User: What is the target, and where does the binder sit on it?

Reply: The target is the Thoeris protein ThsB TIR-like domain-containing protein from Flavobacterium, possibly just one domain of it. The binder, a nanobody, sits on a mostly helical surface. All structures and changes in binding here are computed, not measured.

User: These are the sequences, numbered sequentially rather than by an antibody scheme.

Target: MNIFVSYTTRNNEVTKNSLINFSNKINSFGKIFVDLIDNNSVDKQARIINELETTHLLILIKSQSTLNSDWVKFELDCAEKLNIPVIEFDITEIDALSQKEIEIKINTYCK

Starting nanobody: DVQLQASGGGSVQAGGSLRLSCVASQNISDFVYMGWYRQVPGSQRERVALISDSFTNYAGSVEGRFTISRDNAKNSIYLQMNNLKPEDSAVYYCRALLSRPYWGQGTQVTVSS

Computed backbone of the complex, before any changes:
Amino acid sequence: MNIFVSYTTRNNEVTKNSLINFSNKINSFGKIFVDLIDNNSVDKQARIINELETTHLLILIKSQSTLNSDWVKFELDCAEKLNIPVIEFDITEIDALSQKEIEIKINTYCK
Amino acid sequence: DVQLQASGGGSVQAGGSLRLSCVASQNISDFVYMGWYRQVPGSQRERVALISDSFTNYAGSVEGRFTISRDNAKNSIYLQMNNLKPEDSAVYYCRALLSRPYWGQGTQVTVSS
């Protein structure tokens, strides 16, 4: 299963360390794409677009700045039109929840 | 089946302008996004510009010189290419994403120094 993690780093609300920790907690579900971690491409924007086109699940990490990101809005619009399921986590959840609690939430939405 | 017809290519001198058009066989509001790609022989197709209802995006090499736009009533997207450089010479392809990607034929752009 290809999982795309959508987020914004505006105002330091979502950090690289939080994303690394979250990605490690969910990697049992399949292949995880986090732009800040996984994107070493020469054309980084093209990589994001290609990964989104092959995505089976989008995980949105919500923060106060989420609605101000044009990229997050684009990713959500694509998910809607491609019928990709979207699971939302608040930024406080990804730091506070255990791996097991995160897995339960994902399994509840995907099943 | 989606059909895309690209046109507007041609030859210009460096510093010139061209406008590409792509007409879709259905309402373009149904697509996730549309865009322009280009290909030089021996290379893979590269993204030039994308457009959707809420989003436009450009490759860094064309930003500030090219403008993508759309006209839903004509089921068309356009690429206004200004200040053309020899490096912009390529076959330009229209692409639309629905459940899968669809490609137009292509239109040759040639920029001479």

What is the site made of?

Reply: The target offers a largely nonpolar patch that includes Ile49, Trp71, Phe74, Cys78 and Leu82. Among and around these lie polar Gln45, acidic Asp43, Glu53, Asp70 and Asp77, and basic Lys81.

User: The binder's Tyr33, in CDR1, rests against the target's Ile49, Phe74 and Cys78 and hydrogen-bonds to Glu53. Does Tyr33Ile strengthen binding?

Reply: No, predicted binding gets weaker, and the mutant cannot be placed reliably on the target. Isoleucine keeps the hydrophobic character, but probably misses the flat ring and the donor for Glu53.

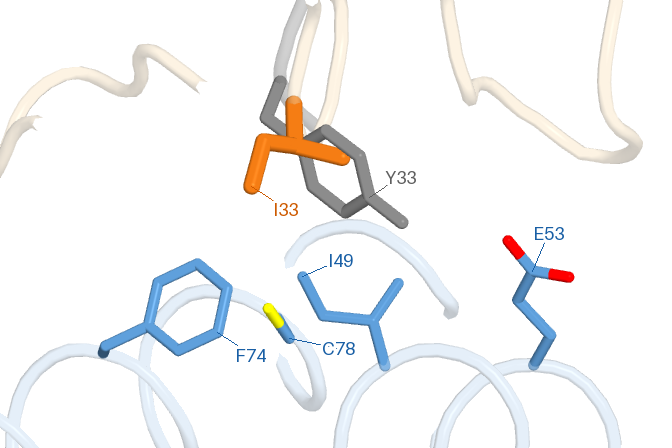
Tyr33Ile beside the target's Ile49, Glu53, Phe74 and Cys78, with the old side chain gray, the new one orange and target residues blue. The close-ups each come from a single predicted structure, whose polar contacts are dashed; the discussion ignores those that don't recur across predictions.

User: Ser52, in the binder's CDR2, only grazes the target's Phe74. Is Ser52Pro a worse binder than the running best, still the starting design?

Reply: Yes, it is predicted to bind worse, with no dependable pose. Proline restricts the backbone and removes its amide hydrogen, which may distort the loop.

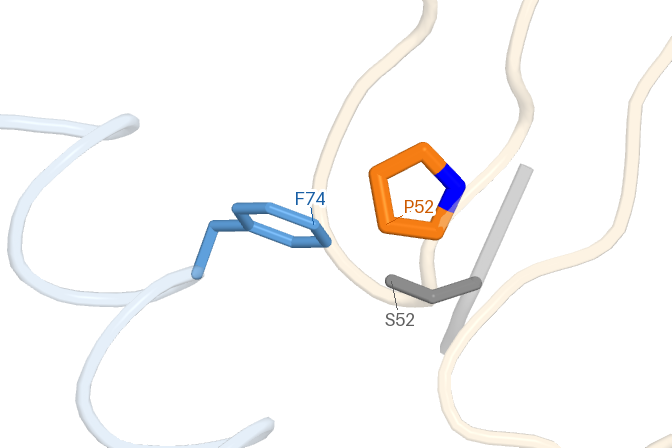
Ser52Pro near the target's Phe74.

User: The binder's Leu97, in CDR3, lies against the target's Glu53 and Leu82. Is Leu97Lys a neutral change?

Reply: Yes, it is predicted to be neutral. Lysine stays against Glu53, without a salt bridge, and lets go of Leu82. Having a positive charge near the acid may offset the lost packing.

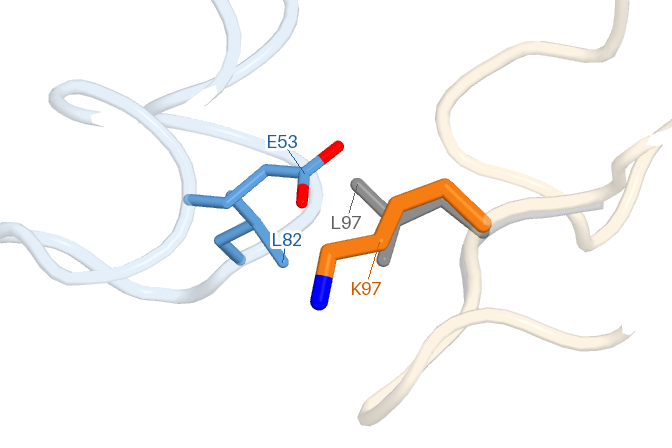
Leu97Lys with the target's Glu53 and Leu82.

User: Asp53 in the binder's CDR2 forms a salt bridge with the target's Lys81. Is Asp53Asn stronger or weaker than the running best?

Reply: Neither, it is modelled as about on par. The uncharged asparagine only brushes Lys81, so the salt bridge seems to contribute little, as is common for ion pairs exposed to water.

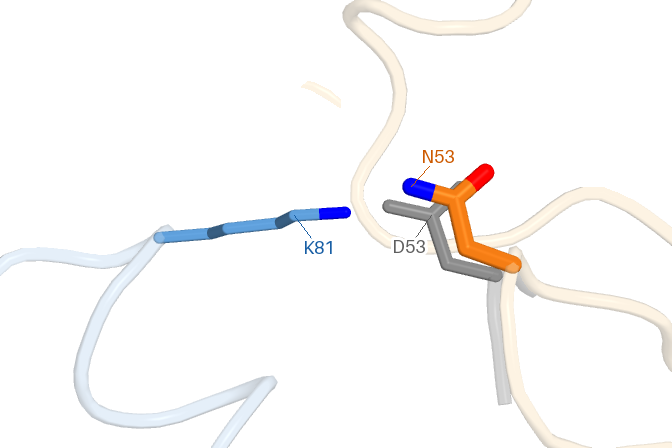
Asp53Asn beside the target's Lys81.

User: What is the outcome of Leu97Ile, replacing the leucine that meets the target's Glu53 and Leu82?

Reply: A reduction in predicted binding, and the placement becomes uncertain. Isoleucine is the same size as leucine but branches right beside the backbone, which may fit poorly here.

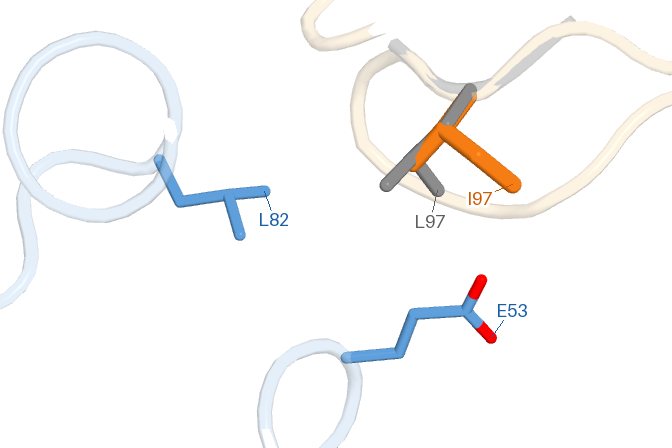
Leu97Ile with the target's Glu53 and Leu82.

User: Does Leu97Phe, against those same two target residues, strengthen binding?

Reply: Yes, it strengthens predicted binding and becomes the running best. Phenylalanine keeps contact with Glu53 and Leu82, though the binder's Val32 loses its packing against the target's Lys81. The broader ring probably covers this surface better and, like leucine and lysine, it has no branch beside the backbone.

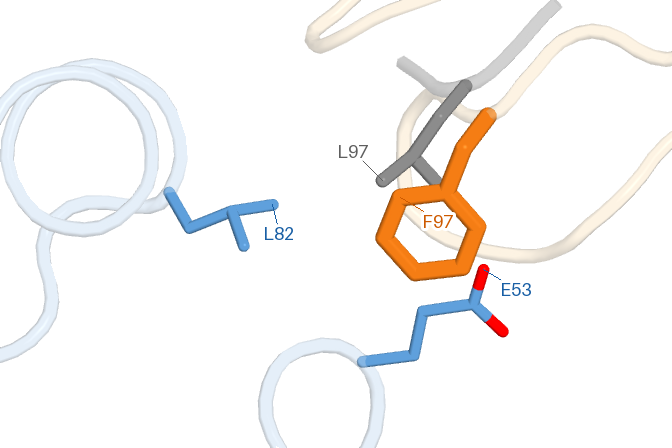
Leu97Phe against the target's Glu53 and Leu82.

User: With Phe97 in place, the binder's Tyr33 touches the target's Ile49, Phe74 and Cys78, and both leans on and hydrogen-bonds to Glu53. Is Tyr33Asn worse than the running best?

Reply: Yes, it is predicted to bind far worse, and no trustworthy pose emerges. Asparagine can donate a hydrogen bond, but is probably too small to reach Glu53 and cover the nonpolar patch.

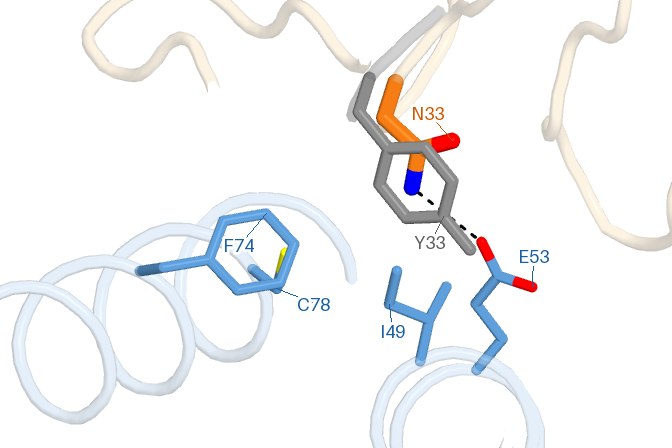
Tyr33Asn with the target's Ile49, Glu53, Phe74 and Cys78.

User: Ser29, in the binder's CDR1, makes only glancing contact with the target's Lys81. Is Ser29Phe neutral?

Reply: No, it is predicted to be detrimental. The new residue makes a backbone hydrogen bond to Lys81, while the binder's Tyr33 loses contact with the target's Cys78. These contacts don't clearly explain the drop, though the hydrophobic ring finds nothing on the target to cover.

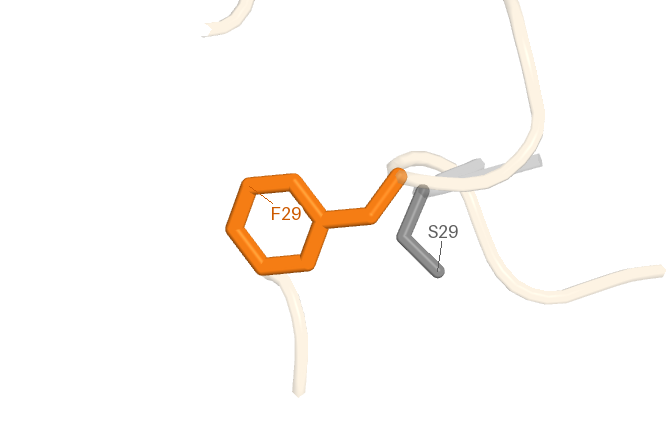
Ser29Phe, with no target residue near enough to be drawn.

User: Is Tyr33His stronger or weaker than the running best, whose tyrosine spans the target's Ile49, Phe74 and Cys78 and bonds to Glu53?

Reply: Stronger in the prediction, so it joins Phe97 in the running best. Histidine keeps the hydrogen bond to Glu53 and the packing with Phe74, but gives up Ile49 and Cys78. The binder's Ser29 also gains a backbone hydrogen bond to the target's Lys81. A compact ring that still carries a donor may let CDR1 settle more comfortably.

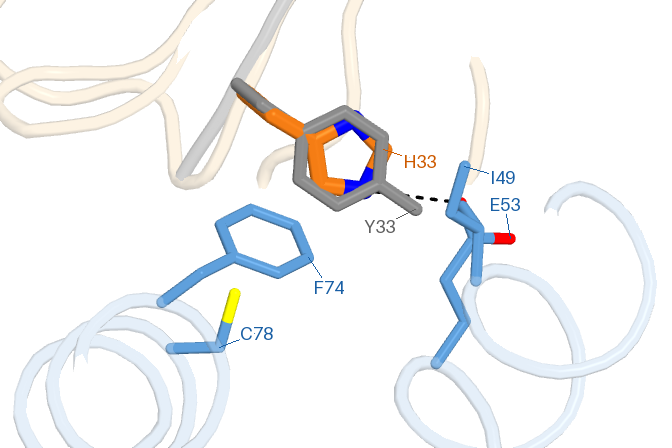
Tyr33His among the target's Ile49, Glu53, Phe74 and Cys78.

User: Asn57, in the binder's CDR2, hydrogen-bonds to the target's Gln45. What is the outcome of Asn57Asp?

Reply: No meaningful shift in predicted binding. Aspartate loses that bond and lies against the target's Trp71 instead, and the binder's framework Arg47 also loses a hydrogen bond to Gln45. The new packing from a similarly sized side chain may compensate.

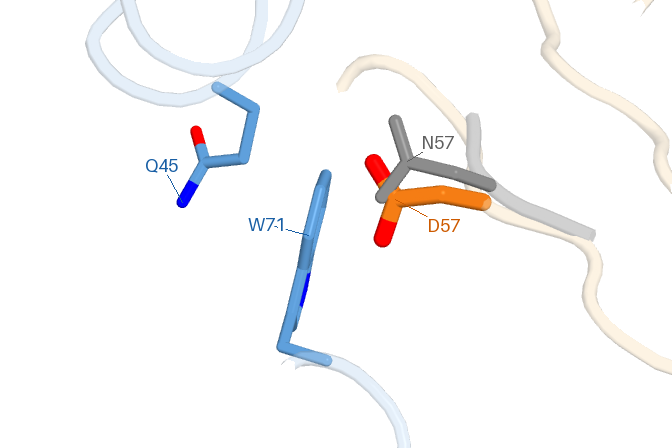
Asn57Asp with the target's Gln45 and Trp71.

User: The binder's Ser29 now bonds to the target's Lys81 through the backbone. Does Ser29Gln strengthen binding?

Reply: No, predicted binding stays about the same. The backbone bond persists, and the longer polar side chain adds no contact, presumably remaining in water.

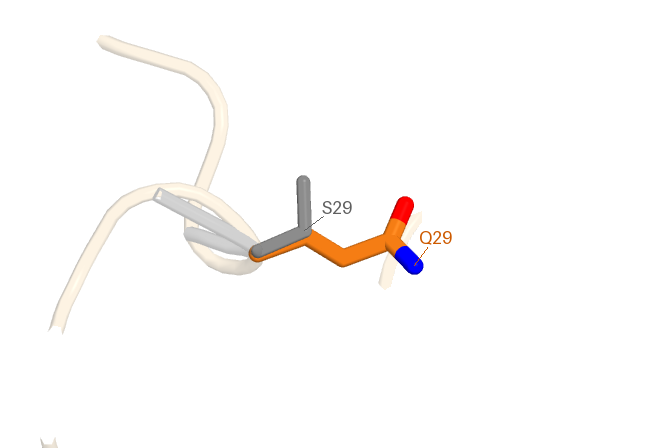
Ser29Gln, with no target residue close enough to show.

User: The binder's His33 hydrogen-bonds to the target's Glu53 and sits against Phe74. Is His33Ser worse than the running best?

Reply: Yes, it is predicted to bind far worse, with no reliable placement. Serine is probably too short for either job. Taken with the isoleucine and asparagine mutants, this suggests the position needs a ring and a donor together.

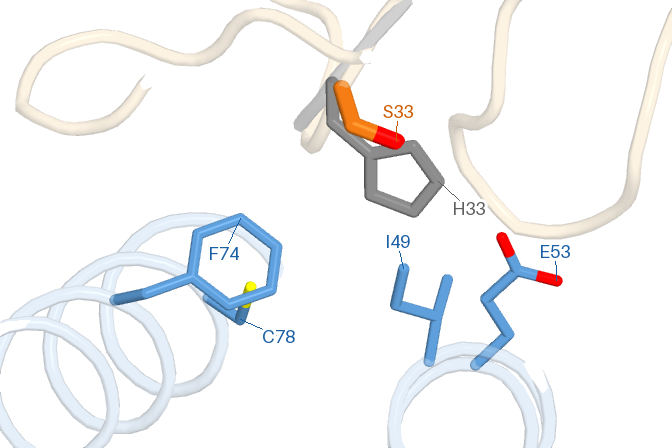
His33Ser with the target's Ile49, Glu53, Phe74 and Cys78.

User: Ser54, in the binder's CDR2, hydrogen-bonds to the target's Asp77. Is Ser54Pro neutral?

Reply: No, it is predicted to be highly detrimental, and the pose is left in doubt. Proline has no donor to offer Asp77 and may also force the turn out of shape. This mutant cannot separate the two effects.

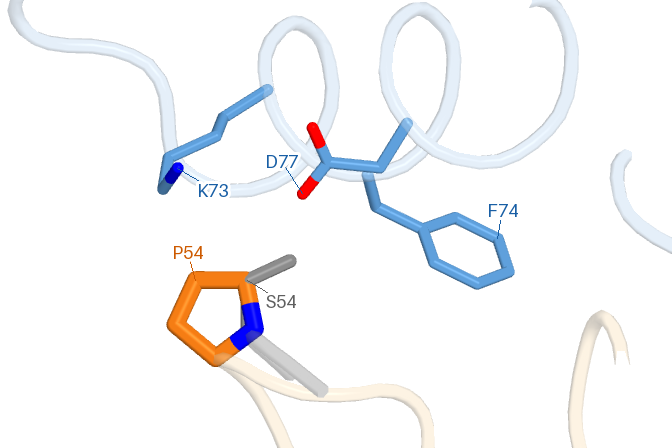
Ser54Pro laid onto the earlier design's pose, near the target's Lys73, Phe74 and Asp77.

User: In the running best, the binder's Ser52 is snug against the target's Phe74. Is Ser52Ala stronger or weaker?

Reply: Stronger, by prediction, and the running best now carries Ala52 along with His33 and Phe97. Alanine keeps the Phe74 contact. A methyl group likely suits an aromatic neighbor better than a hydroxyl that must shed water, and it spares the backbone the constraints of proline.

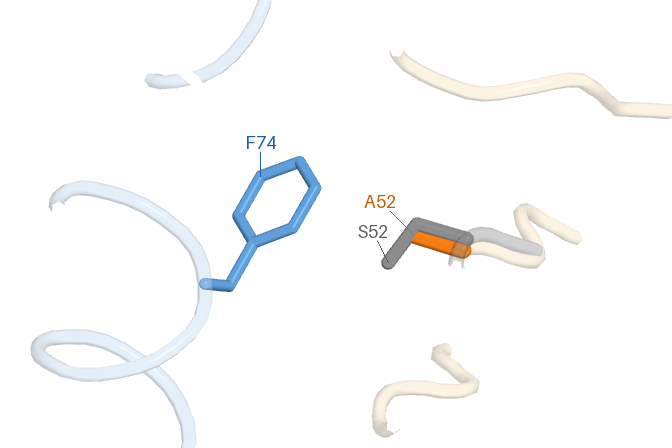
Ser52Ala against the target's Phe74.

User: With Ala52 present, the binder's Ser29 still has its backbone bond to the target's Lys81. What is the outcome of Ser29Gln in this setting?

Reply: Again no meaningful shift is predicted, and the bond remains. An interaction made through the backbone seems to work equally well with either polar side chain.

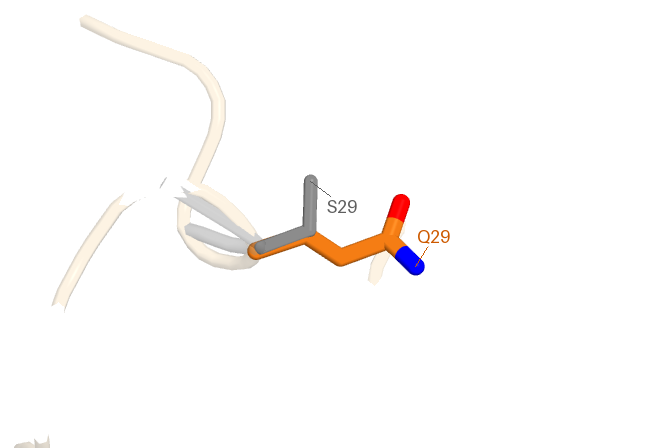
Ser29Gln in the design carrying Ala52, with no target residue within drawing range.

User: Leu98, in the binder's CDR3, just skims the target's Leu82. Does Leu98Ile strengthen binding?

Reply: No, computed binding stays about the same. Isoleucine's contact with Leu82 is equally faint. Unlike position 97, this one seems too peripheral for branching to matter.

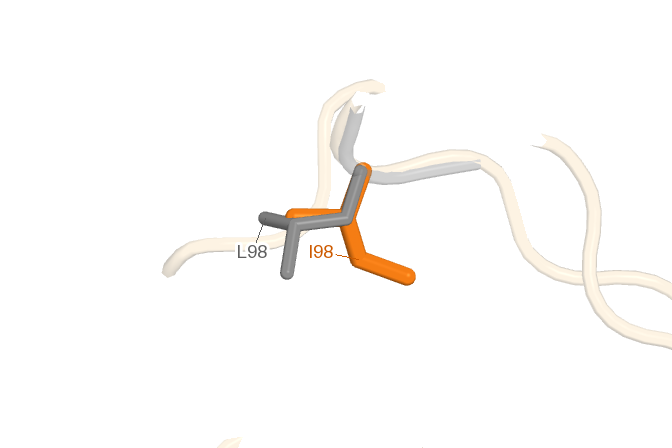
Leu98Ile, with no target residue near enough to appear.

User: Arg95, in the binder's CDR3, forms a salt bridge with the target's Glu53. Is Arg95Gln worse than the running best?

Reply: Yes, it is predicted to bind far worse, and it finds no convincing pose. Glutamine is shorter and uncharged, so it probably leaves Glu53 tucked against the binder without a countercharge.

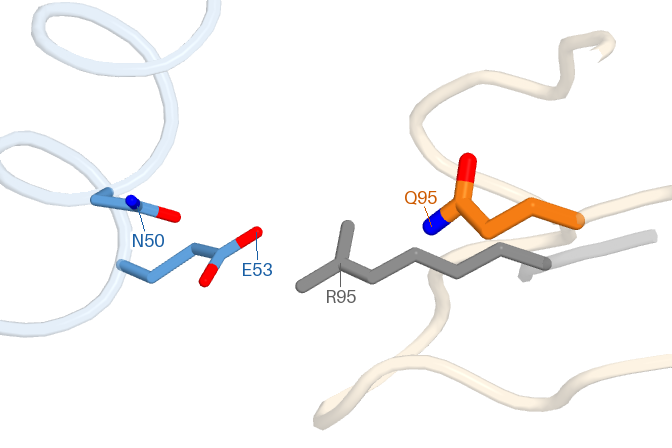
Arg95Gln near the target's Asn50 and Glu53.

User: The binder's Asn57 now both hydrogen-bonds to the target's Gln45 and rests against Trp71. Is Asn57Gly neutral?

Reply: No, it is predicted to be strongly detrimental. Glycine makes no lasting contact with the target. Since aspartate was tolerated without the Gln45 bond, the likelier cause is having no side chain to meet Trp71, or a looser backbone.

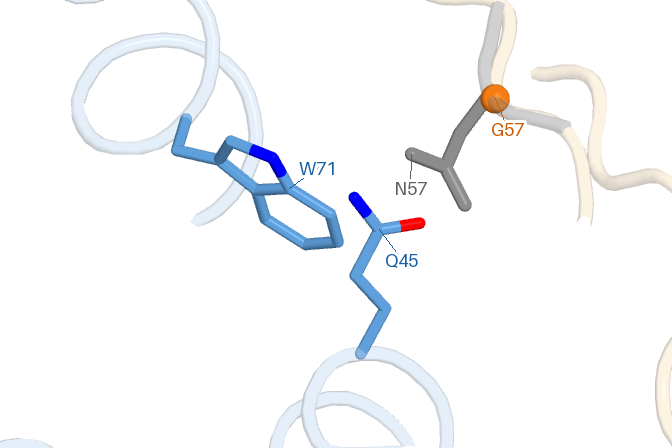
Asn57Gly with the target's Gln45 and Trp71.

User: Is Arg95His, replacing the arginine paired with the target's Glu53, stronger or weaker than the running best?

Reply: Far weaker in the prediction, with no dependable placement. Histidine is short and mostly uncharged at neutral pH. Like glutamine, it apparently cannot supply arginine's combination of reach and charge.

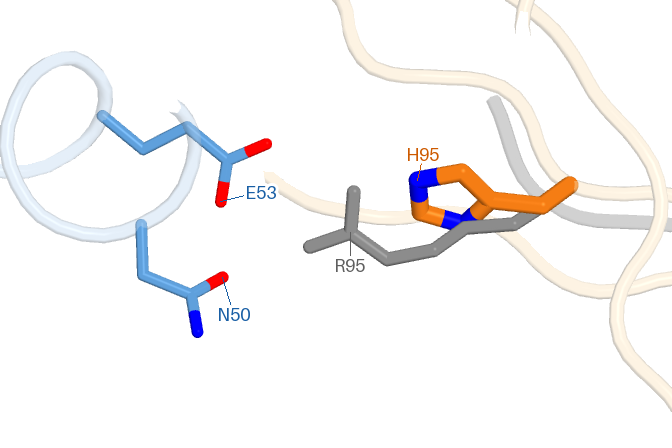
Arg95His near the target's Asn50 and Glu53.

User: Which design is best overall?

Reply: The one carrying Tyr33His/Ser52Ala/Leu97Phe. It is predicted to bind far better than the starting nanobody, though its modelled interface is only moderately certain.

Its sequence: DVQLQASGGGSVQAGGSLRLSCVASQNISDFVHMGWYRQVPGSQRERVALIADSFTNYAGSVEGRFTISRDNAKNSIYLQMNNLKPEDSAVYYCRAFLSRPYWGQGTQVTVSS

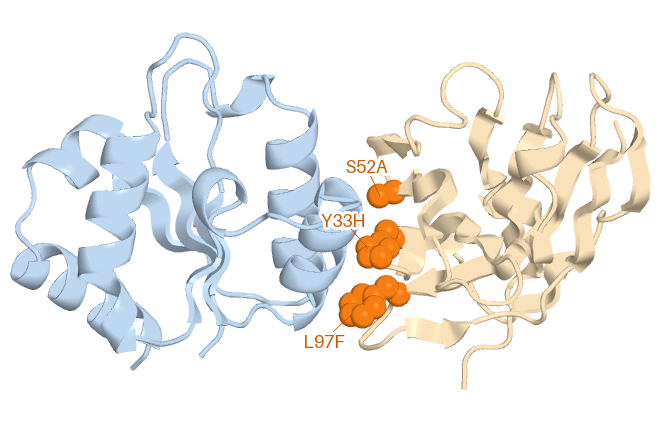
The whole final complex, with the target pale blue, the binder pale orange and the side chains that differ from the start as orange spheres.

User: What does this target want from a binder?

Reply: The predictions favor a binder built around the target's Glu53 and Phe74. Glu53 is best met by a long, positive arginine at binder position 95 and a ring with a hydrogen-bond donor at 33, where histidine does better than tyrosine and also touches Phe74. They favor a small nonpolar alanine at 52 against Phe74, phenylalanine at 97 across Glu53 and Leu82, and asparagine or aspartate at 57 near Gln45 and Trp71.

The binder's Val32, Leu50 and Phe55 also cover the nonpolar patch, and its Arg47 pairs with the target's Asp43, but no mutant tests their importance. There is more freedom at the edges, where the binder tolerates glutamine at 29, asparagine at 53 and isoleucine at 98.

The predictions argue against proline at 52 or 54, glycine at 57, isoleucine at 97 and phenylalanine at 29, and against giving up either the ring at 33 or the arginine at 95.